User: The target is a PepSY domain-containing protein from Bradyrhizobium sp.

Target sequence: MAGDSAESSKASEQEALQVEIDRFKTASISLREALSIAQERQAGSRAVDAGFDGETGAPTYQVRMVKGNRLWETTIDALTGNTIKTAVVSSLDDLEAHDRELLVRLRNVRPELLDGIAVAERATGGKAISAGLMVDKGRLQFVIVCVDGNDLKQVLLEPPAAAAGVKR

Starting nanobody, numbered sequentially: QVQLQESGGGLVQPGGSLRLSCAASGTIARMFNLGWYRQAPGKERELVASIEFNGSTYYAESVEGRFTISRDNVKNTLYLQMNSLKPEDTAMYYCRDDGEFSWGQGTQVTVSS

Backbone model:
């Protein structure tokens, strides 16, 4: 029966989601803490993506940052806060135009991704499990996903633009 | 790290249908807002449709009513059902997980008589 297959698939999706949430709840380090650790190691960087990864053995956070003309990724142990790895993912010159435009837009806003995470956690009462950037209708958005109990909640935040400086 | 592989593109006549697939690997937590984008020759990449993990969807006005996005979280697969295809739907189609700076190779959709 078609109905049985659809219902069984939906139950499997809910089970998989709960496993992911449960793994995230075992982390001793929050996404906010992981971002702070990664940024301290890469002074002058800007975070552009961060997320929990519980699928590949020990749970980790992966934080992506821009510094110079490079996209960097730092992997942090979610139980200890130790940095496992820091590596260059890409030169910014090798990014597609869409992704370069995101970075240009990011340069024109003052809030950091970490600031968006704090806002989203207050708004949802939950803990952020992932955060990143997107463009929606030509405007830069921070996209934050929070765990609240057994639920996932997505928050989109439009950061305000930085005021242009006046040269003297 | 999320890795994405698009498939299902092809050549189709106006009014026809295609179903695009995007196989994703990675954790479910990193795939909470998945989307299909397209890029026609000489144009910028544009968002076509997106779906949140909770099932909420978004569609660009140009495709609303004709395209349906869906996901199978057990298979970690994103789909785009495209009906009533028009020549202006001709483009390279890409899937993407929001917050990731990674794009697949894309799958070409060509609508011509």
């Amino acid at each position: 029966m078609a109905g049985d297959s659809a219902e069984s698939s939906k139950a499997s999706e809910q089970e998989a989601l709960q496993v992911e949430i449960d793994r995230f709840k075992t982390a001793s380090i929050s996404l906010r803490e992981a971002l702070s650790i990664a940024q301290e190691r890469q002074a002058g960087s800007r975070a552009v993506d961060a997320g929990f990864d519980g699928e590949t053995g020990a749970p980790t956070y992966q934080v992506r940052m821009v510094k110079g003309n490079r996209l960097w990724e730092t992997t942090i142990d979610a139980l200890t806060g130790n940095t496992i790895k820091t590596a260059v993912v890409s030169s910014l010159d090798d990014l597609e135009a869409h992704d370069r435009e995101l970075l240009v837009r990011l340069r024109n806003v003052r809030p950091e991704l970490l600031d968006g995470i704090a806002v989203a956690e207050r708004a949802t009462g939950g803990k952020a499990i992932s955060a990143g950037l997107m463009v929606d209708k030509g405007r830069l958005q921070f996209v934050i996903v929070c765990v609240d109990g057994n639920d996932l909640k997505q928050v989109l935040l439009e950061p305000p633009a930085a005021a242009a400086g006046v040269k003297r | 790290q999320v890795q994405l592989q698009e498939s299902g593109g092809g050549l189709v006549q106006p009014g026809g249908s295609l179903r695009l697939s995007c196989a994703a690997s990675g954790t479910i937590a990193r795939m909470f807002n998945l989307g299909w984008y397209r890029q026609a020759p000489g144009k910028e990449r544009e968002l076509v449709a997106s779906i949140e993990f909770n099932g909420s969807t978004y569609y660009a006005e140009s495709v609303e009513g004709r395209f349906t996005i869906s996901r199978d979280n057990v298979k970690n697969t994103l789909y785009l059902q495209m009906n009533s295809l028009k020549p202006e739907d001709t483009a390279m189609y890409y899937c993407r997980d929001d917050g990731e700076f990674s794009w697949g190779q894309g799958t070409q959709v060509t609508v011509s008589s």

All structures and binding effects here are computed, and would need confirming by experiment.

Can you tell me whether I28→S in the binder improves or worsens binding?

Expert: Neither; it is predicted to be about neutral. In CDR1, I28 rests against the target's A16, while serine only grazes the target's D53. That hydrophobic contact seems dispensable at this stage. The starting design remains the baseline.

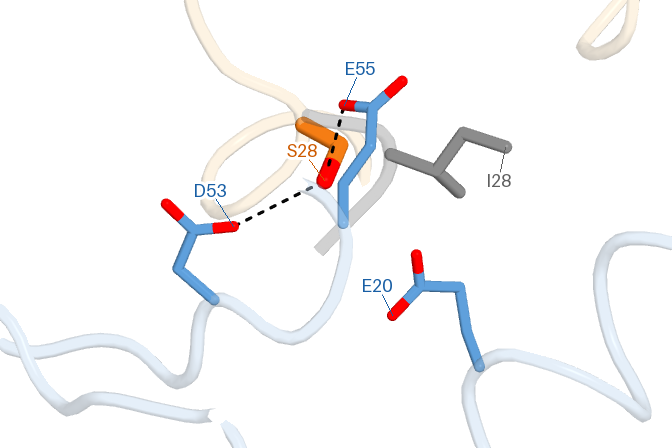
I28→S, with the old binder overlaid on the new pose, shows the old side chain in gray, the new in orange and target residues E20, D53 and E55 in blue. Each close-up shows one of several predicted models, with close polar atoms joined by dashes; a bond that most other predictions lack is treated as absent in the text.

User: Is E100→R bad news for binding?

Expert: No, good news: predicted binding rises sharply. This CDR3 glutamate forms a salt bridge with the target's R64 but sits near its negatively charged D49. Arginine pairs with D49 instead, and the binder's F101 gains a backbone hydrogen bond to R64. Relief of charge repulsion probably contributes. This mutant becomes the baseline.

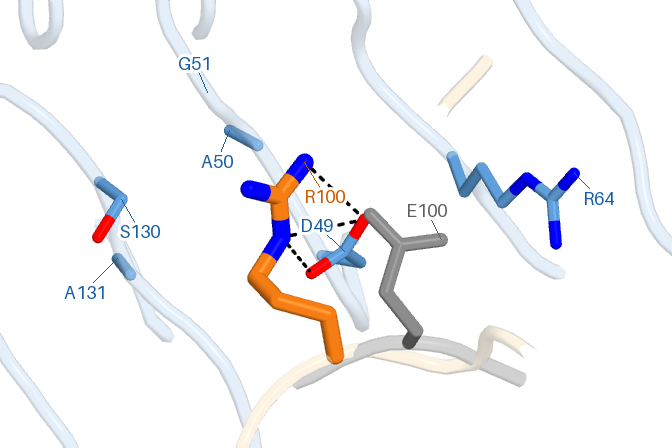
E100→R is shown with target residues including D49, G51 and R64.

User: Does G99→T leave affinity intact?

Expert: Predicted affinity actually increases. Glycine makes little contact from CDR3, whereas threonine reaches the target's V143, perhaps filling spare room. The binder's I28 and A29 also gain backbone hydrogen bonds to the target's E20. The mutation is carried forward.

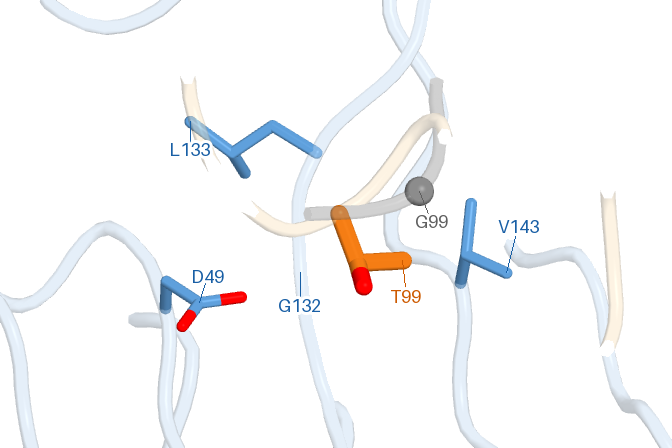
G99→T is shown with target residues D49, G132, L133 and V143.

User: Does N33→L make this a better binder?

Expert: No, a much worse one in the predictions. N33 in CDR1 hydrogen-bonds to the target's Q154. Leucine cannot make that bond and lies against the target's M134 instead, while the binder's F101 loses contact with target V48. The new hydrophobic contact apparently does not compensate.

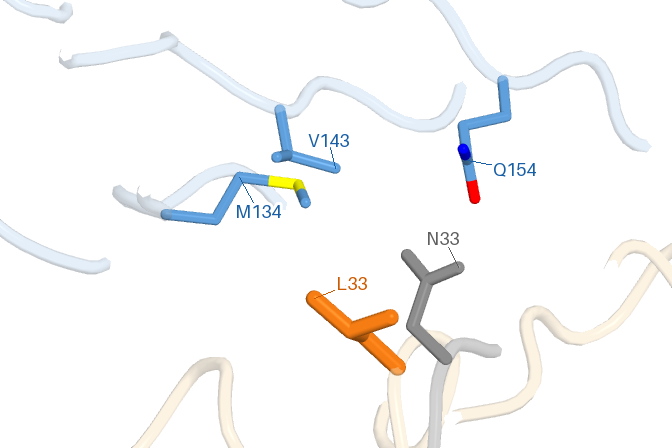
N33→L is shown with target residues M134, V143 and Q154.

User: Is the F32→Y version a better binder than the baseline?

Expert: No, it is predicted to be poorer. Both rings reach from CDR1 to the target's V145 and L152, but tyrosine loses the contact with target Q154. Its added hydroxyl may be a poor match for this largely hydrophobic patch.

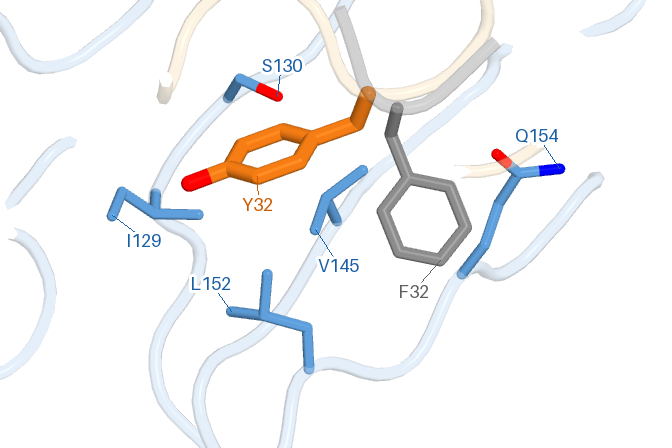
F32→Y is shown with target residues including V145, L152 and Q154.

User: Pick the right word for the T99→L mutant's binding: stronger or weaker?

Expert: Weaker, by a wide predicted margin. Leucine keeps threonine's contact with the target's V143 and adds G132, but the binder's I28 and A29 lose their backbone hydrogen bonds to target E20. Accommodating leucine in CDR3 may disturb how CDR1 sits.

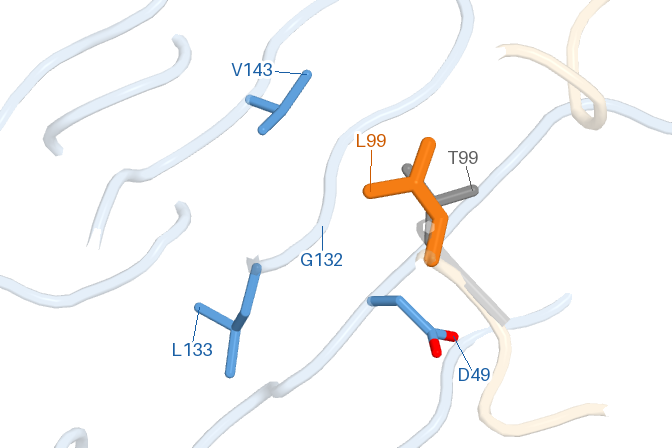
T99→L is shown with target residues D49, G132, L133 and V143.

User: Does F101→W improve or worsen binding?

Expert: Neither; the prediction looks neutral. F101 in CDR3 nestles among the target's V48, L95, D99 and L103. Tryptophan trades L95 for L102 and L133 and keeps the rest, so this mostly hydrophobic site seems to accept either ring. The baseline keeps phenylalanine.

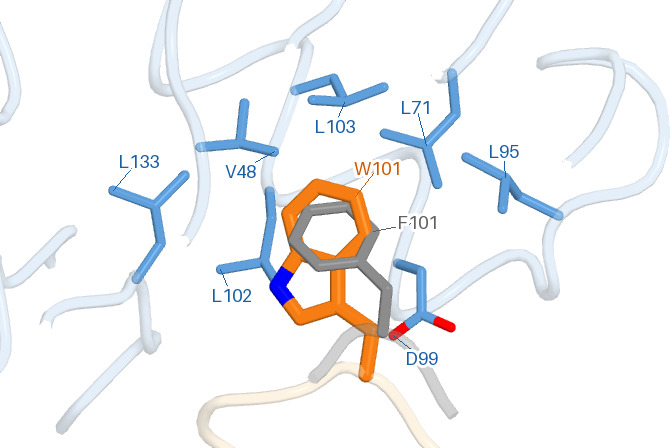
F101→W is shown with target residues including V48, L95, L102, L103 and L133.

User: Is I28→V bad news for binding?

Expert: Yes, predicted binding suffers badly. In this baseline, I28 touches the target's A16, L17, E20 and L152 and makes a backbone hydrogen bond to E20. The shorter valine only brushes L17. Serine is tolerated in the starting design, where I28 does less, so the position seems to matter more once it is closely packed.

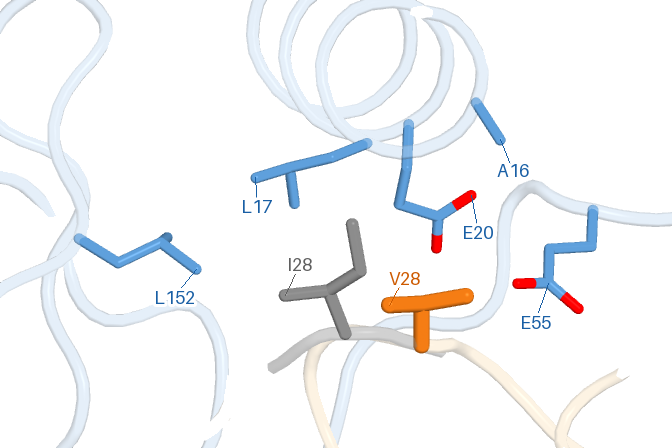
I28→V is shown with target residues including A16, L17, E20 and L152.

User: Does A29→P leave affinity intact?

Expert: No, computed affinity drops steeply. A29 in CDR1 touches the target's I129 and makes backbone hydrogen bonds to its E20 and S130. Proline loses these, only skimming target E20 and F52, and the binder shifts position. Its rigid ring and missing backbone NH are plausible causes.

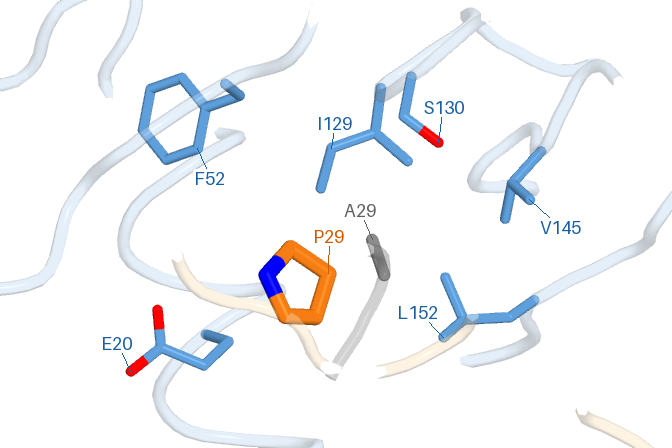
A29→P is shown with target residues including E20, F52, I129 and S130.

User: Does T99→E make this a better binder?

Expert: No, it is predicted to be much the same. Glutamate leaves the target's V143 for L102, L133 and M134, but also approaches the target's acidic D99. The added packing and the repulsion may cancel. Threonine stays.

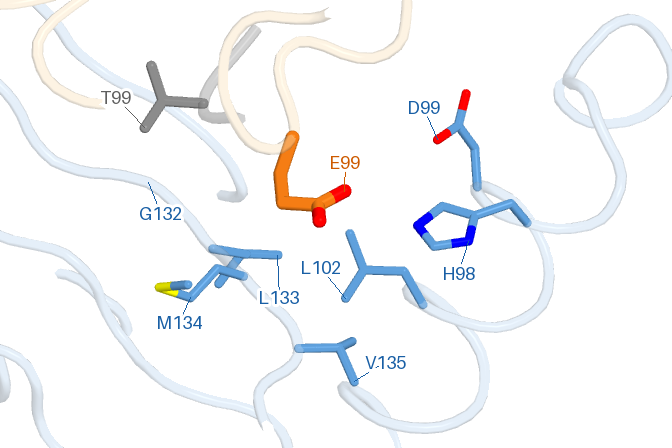
T99→E is shown with target residues including D99, L102, L133 and M134.

User: Is the R100→N version a better binder than the baseline?

Expert: Yes, it is predicted to be better, which the contacts do not readily explain. Arginine has salt bridges to the target's D49 and E73 and hydrogen bonds to its Q62 and R64, while asparagine hardly engages the target. However, a positive charge near R64 disappears, and the binder's T99 gains a hydrogen bond to D49. A neutral residue may suit these mixed charges better than either glutamate or arginine. This is the new baseline.

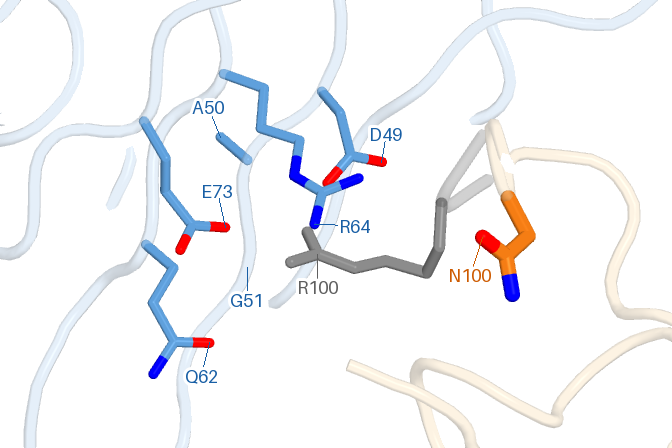
R100→N is shown with target residues including D49, Q62, R64 and E73.

User: Stronger or weaker binding with F32→L?

Expert: Far weaker, as modelled. Phenylalanine spans the target's V145, L152 and Q154, while leucine reaches only V145. Together with the tyrosine result, this suggests that the patch suits a broad ring without a polar tip.

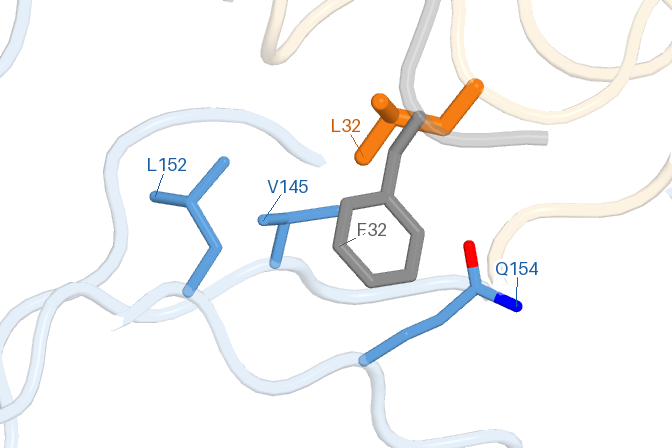
F32→L is shown with target residues V145, L152 and Q154.

User: Can you tell me whether N33→R improves or worsens binding?

Expert: It greatly worsens predicted binding. N33 now only grazes the target's Q154, whereas arginine meets its M134 and forms a salt bridge with D136. Yet the binder's I28 loses target A16, and its F32 loses target L152. As with leucine, reaching M134 seems to cost packing elsewhere.

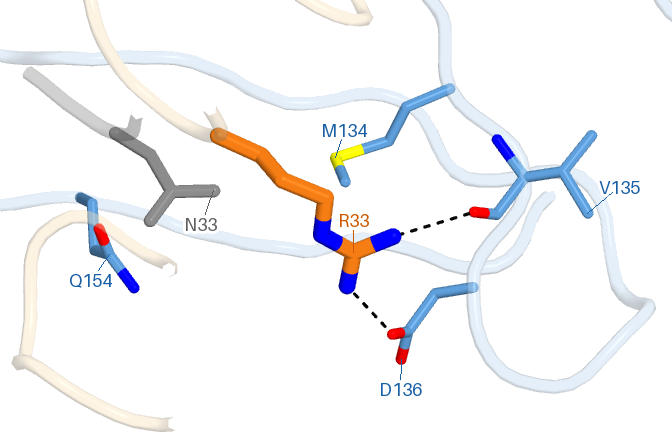
N33→R is shown with target residues M134, V135, D136 and Q154.

User: Is A29→V bad news for binding?

Expert: Yes, binding is expected to suffer heavily. Valine keeps the contact with the target's I129 and adds L152, but loses alanine's backbone hydrogen bond to target E20. Proline loses it too, suggesting that only a small residue lets the backbone sit close enough.

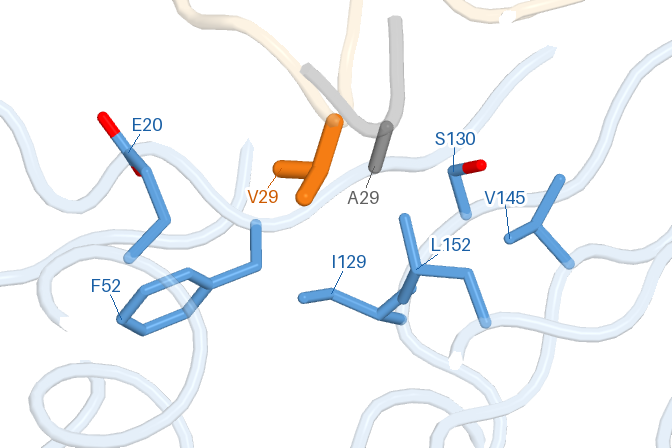
A29→V is shown with target residues including E20, I129 and L152.

User: Does R30→M leave affinity intact?

Expert: No, predicted affinity falls a long way. R30 in CDR1 forms a salt bridge with the target's D49, while methionine finds no lasting partner. The binder moves, and its I28 loses target A16, L17 and the bond to E20. The charge pair probably anchors the loop.

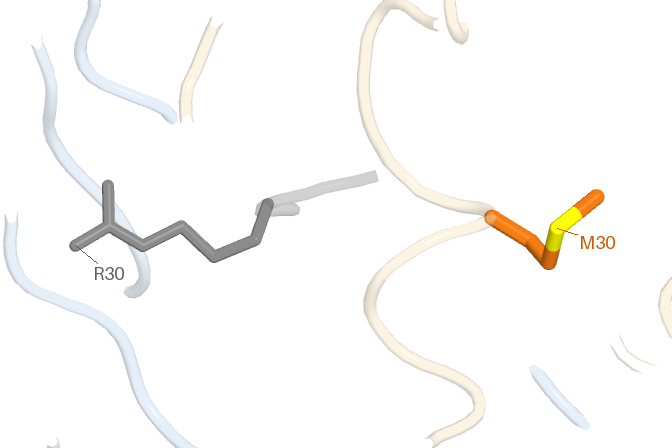
R30→M is shown with the old binder overlaid on the new pose and no target residue near enough to draw.

User: Does T99→L make a better binder now that the baseline has N100?

Expert: No, again a far worse one in the predictions. Leucine still touches the target's G132 but cannot make threonine's hydrogen bond to target D49. The pose changes, and the binder's I28 and A29 again lose their backbone bonds to target E20. Since glutamate is tolerated here, leucine's branched, nonpolar end is a likelier cause than size alone.

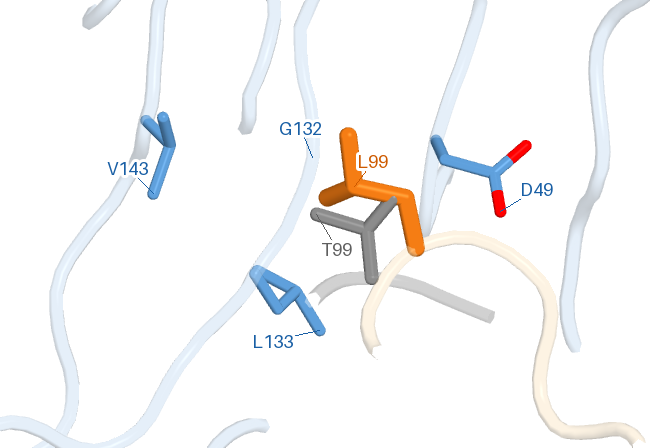
T99→L is shown beside target residues D49, G132, L133 and V143.

User: Which design is best overall, and what does this target want from a binder?

Expert: The best carries G99→T and E100→N, the latter reached through arginine. It is predicted to bind far better than the start, with a confidently modelled interface.

Final sequence: QVQLQESGGGLVQPGGSLRLSCAASGTIARMFNLGWYRQAPGKERELVASIEFNGSTYYAESVEGRFTISRDNVKNTLYLQMNSLKPEDTAMYYCRDDTNFSWGQGTQVTVSS

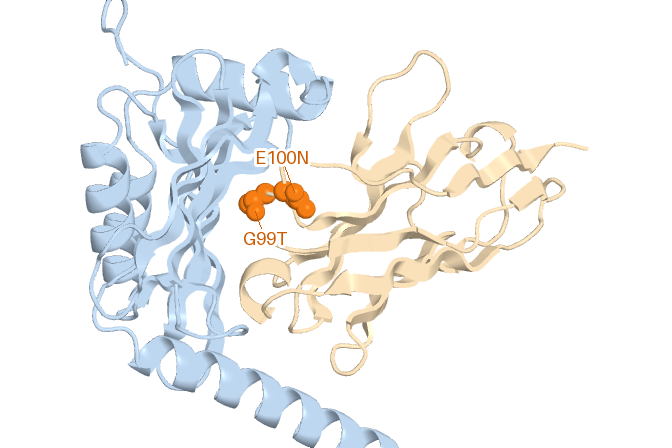
The final complex shows the target in pale blue, the binder in pale orange and the side chains from G99→T and E100→N as orange spheres.

The predictions favor a closely fitted CDR1, its backbone hydrogen-bonded to the target's E20. That means isoleucine at binder position 28 against target A16, L17 and L152, a small alanine at 29, arginine at 30 to pair with target D49, and phenylalanine at 32 across target V145, L152 and Q154. At 33, they prefer asparagine to leucine or arginine.

In CDR3, they favor a small, polar threonine at 99, a neutral asparagine at 100, and either phenylalanine or tryptophan at 101 against target V48, L102 and L103. The binder's R45 and R96 also form salt bridges with target E96 and D99 respectively, and its W103 hydrogen-bonds to that D99, though no mutant tests these three.

The predictions argue against a negative charge at binder position 100, leucine at 99, and mutations that gain a local contact while loosening CDR1.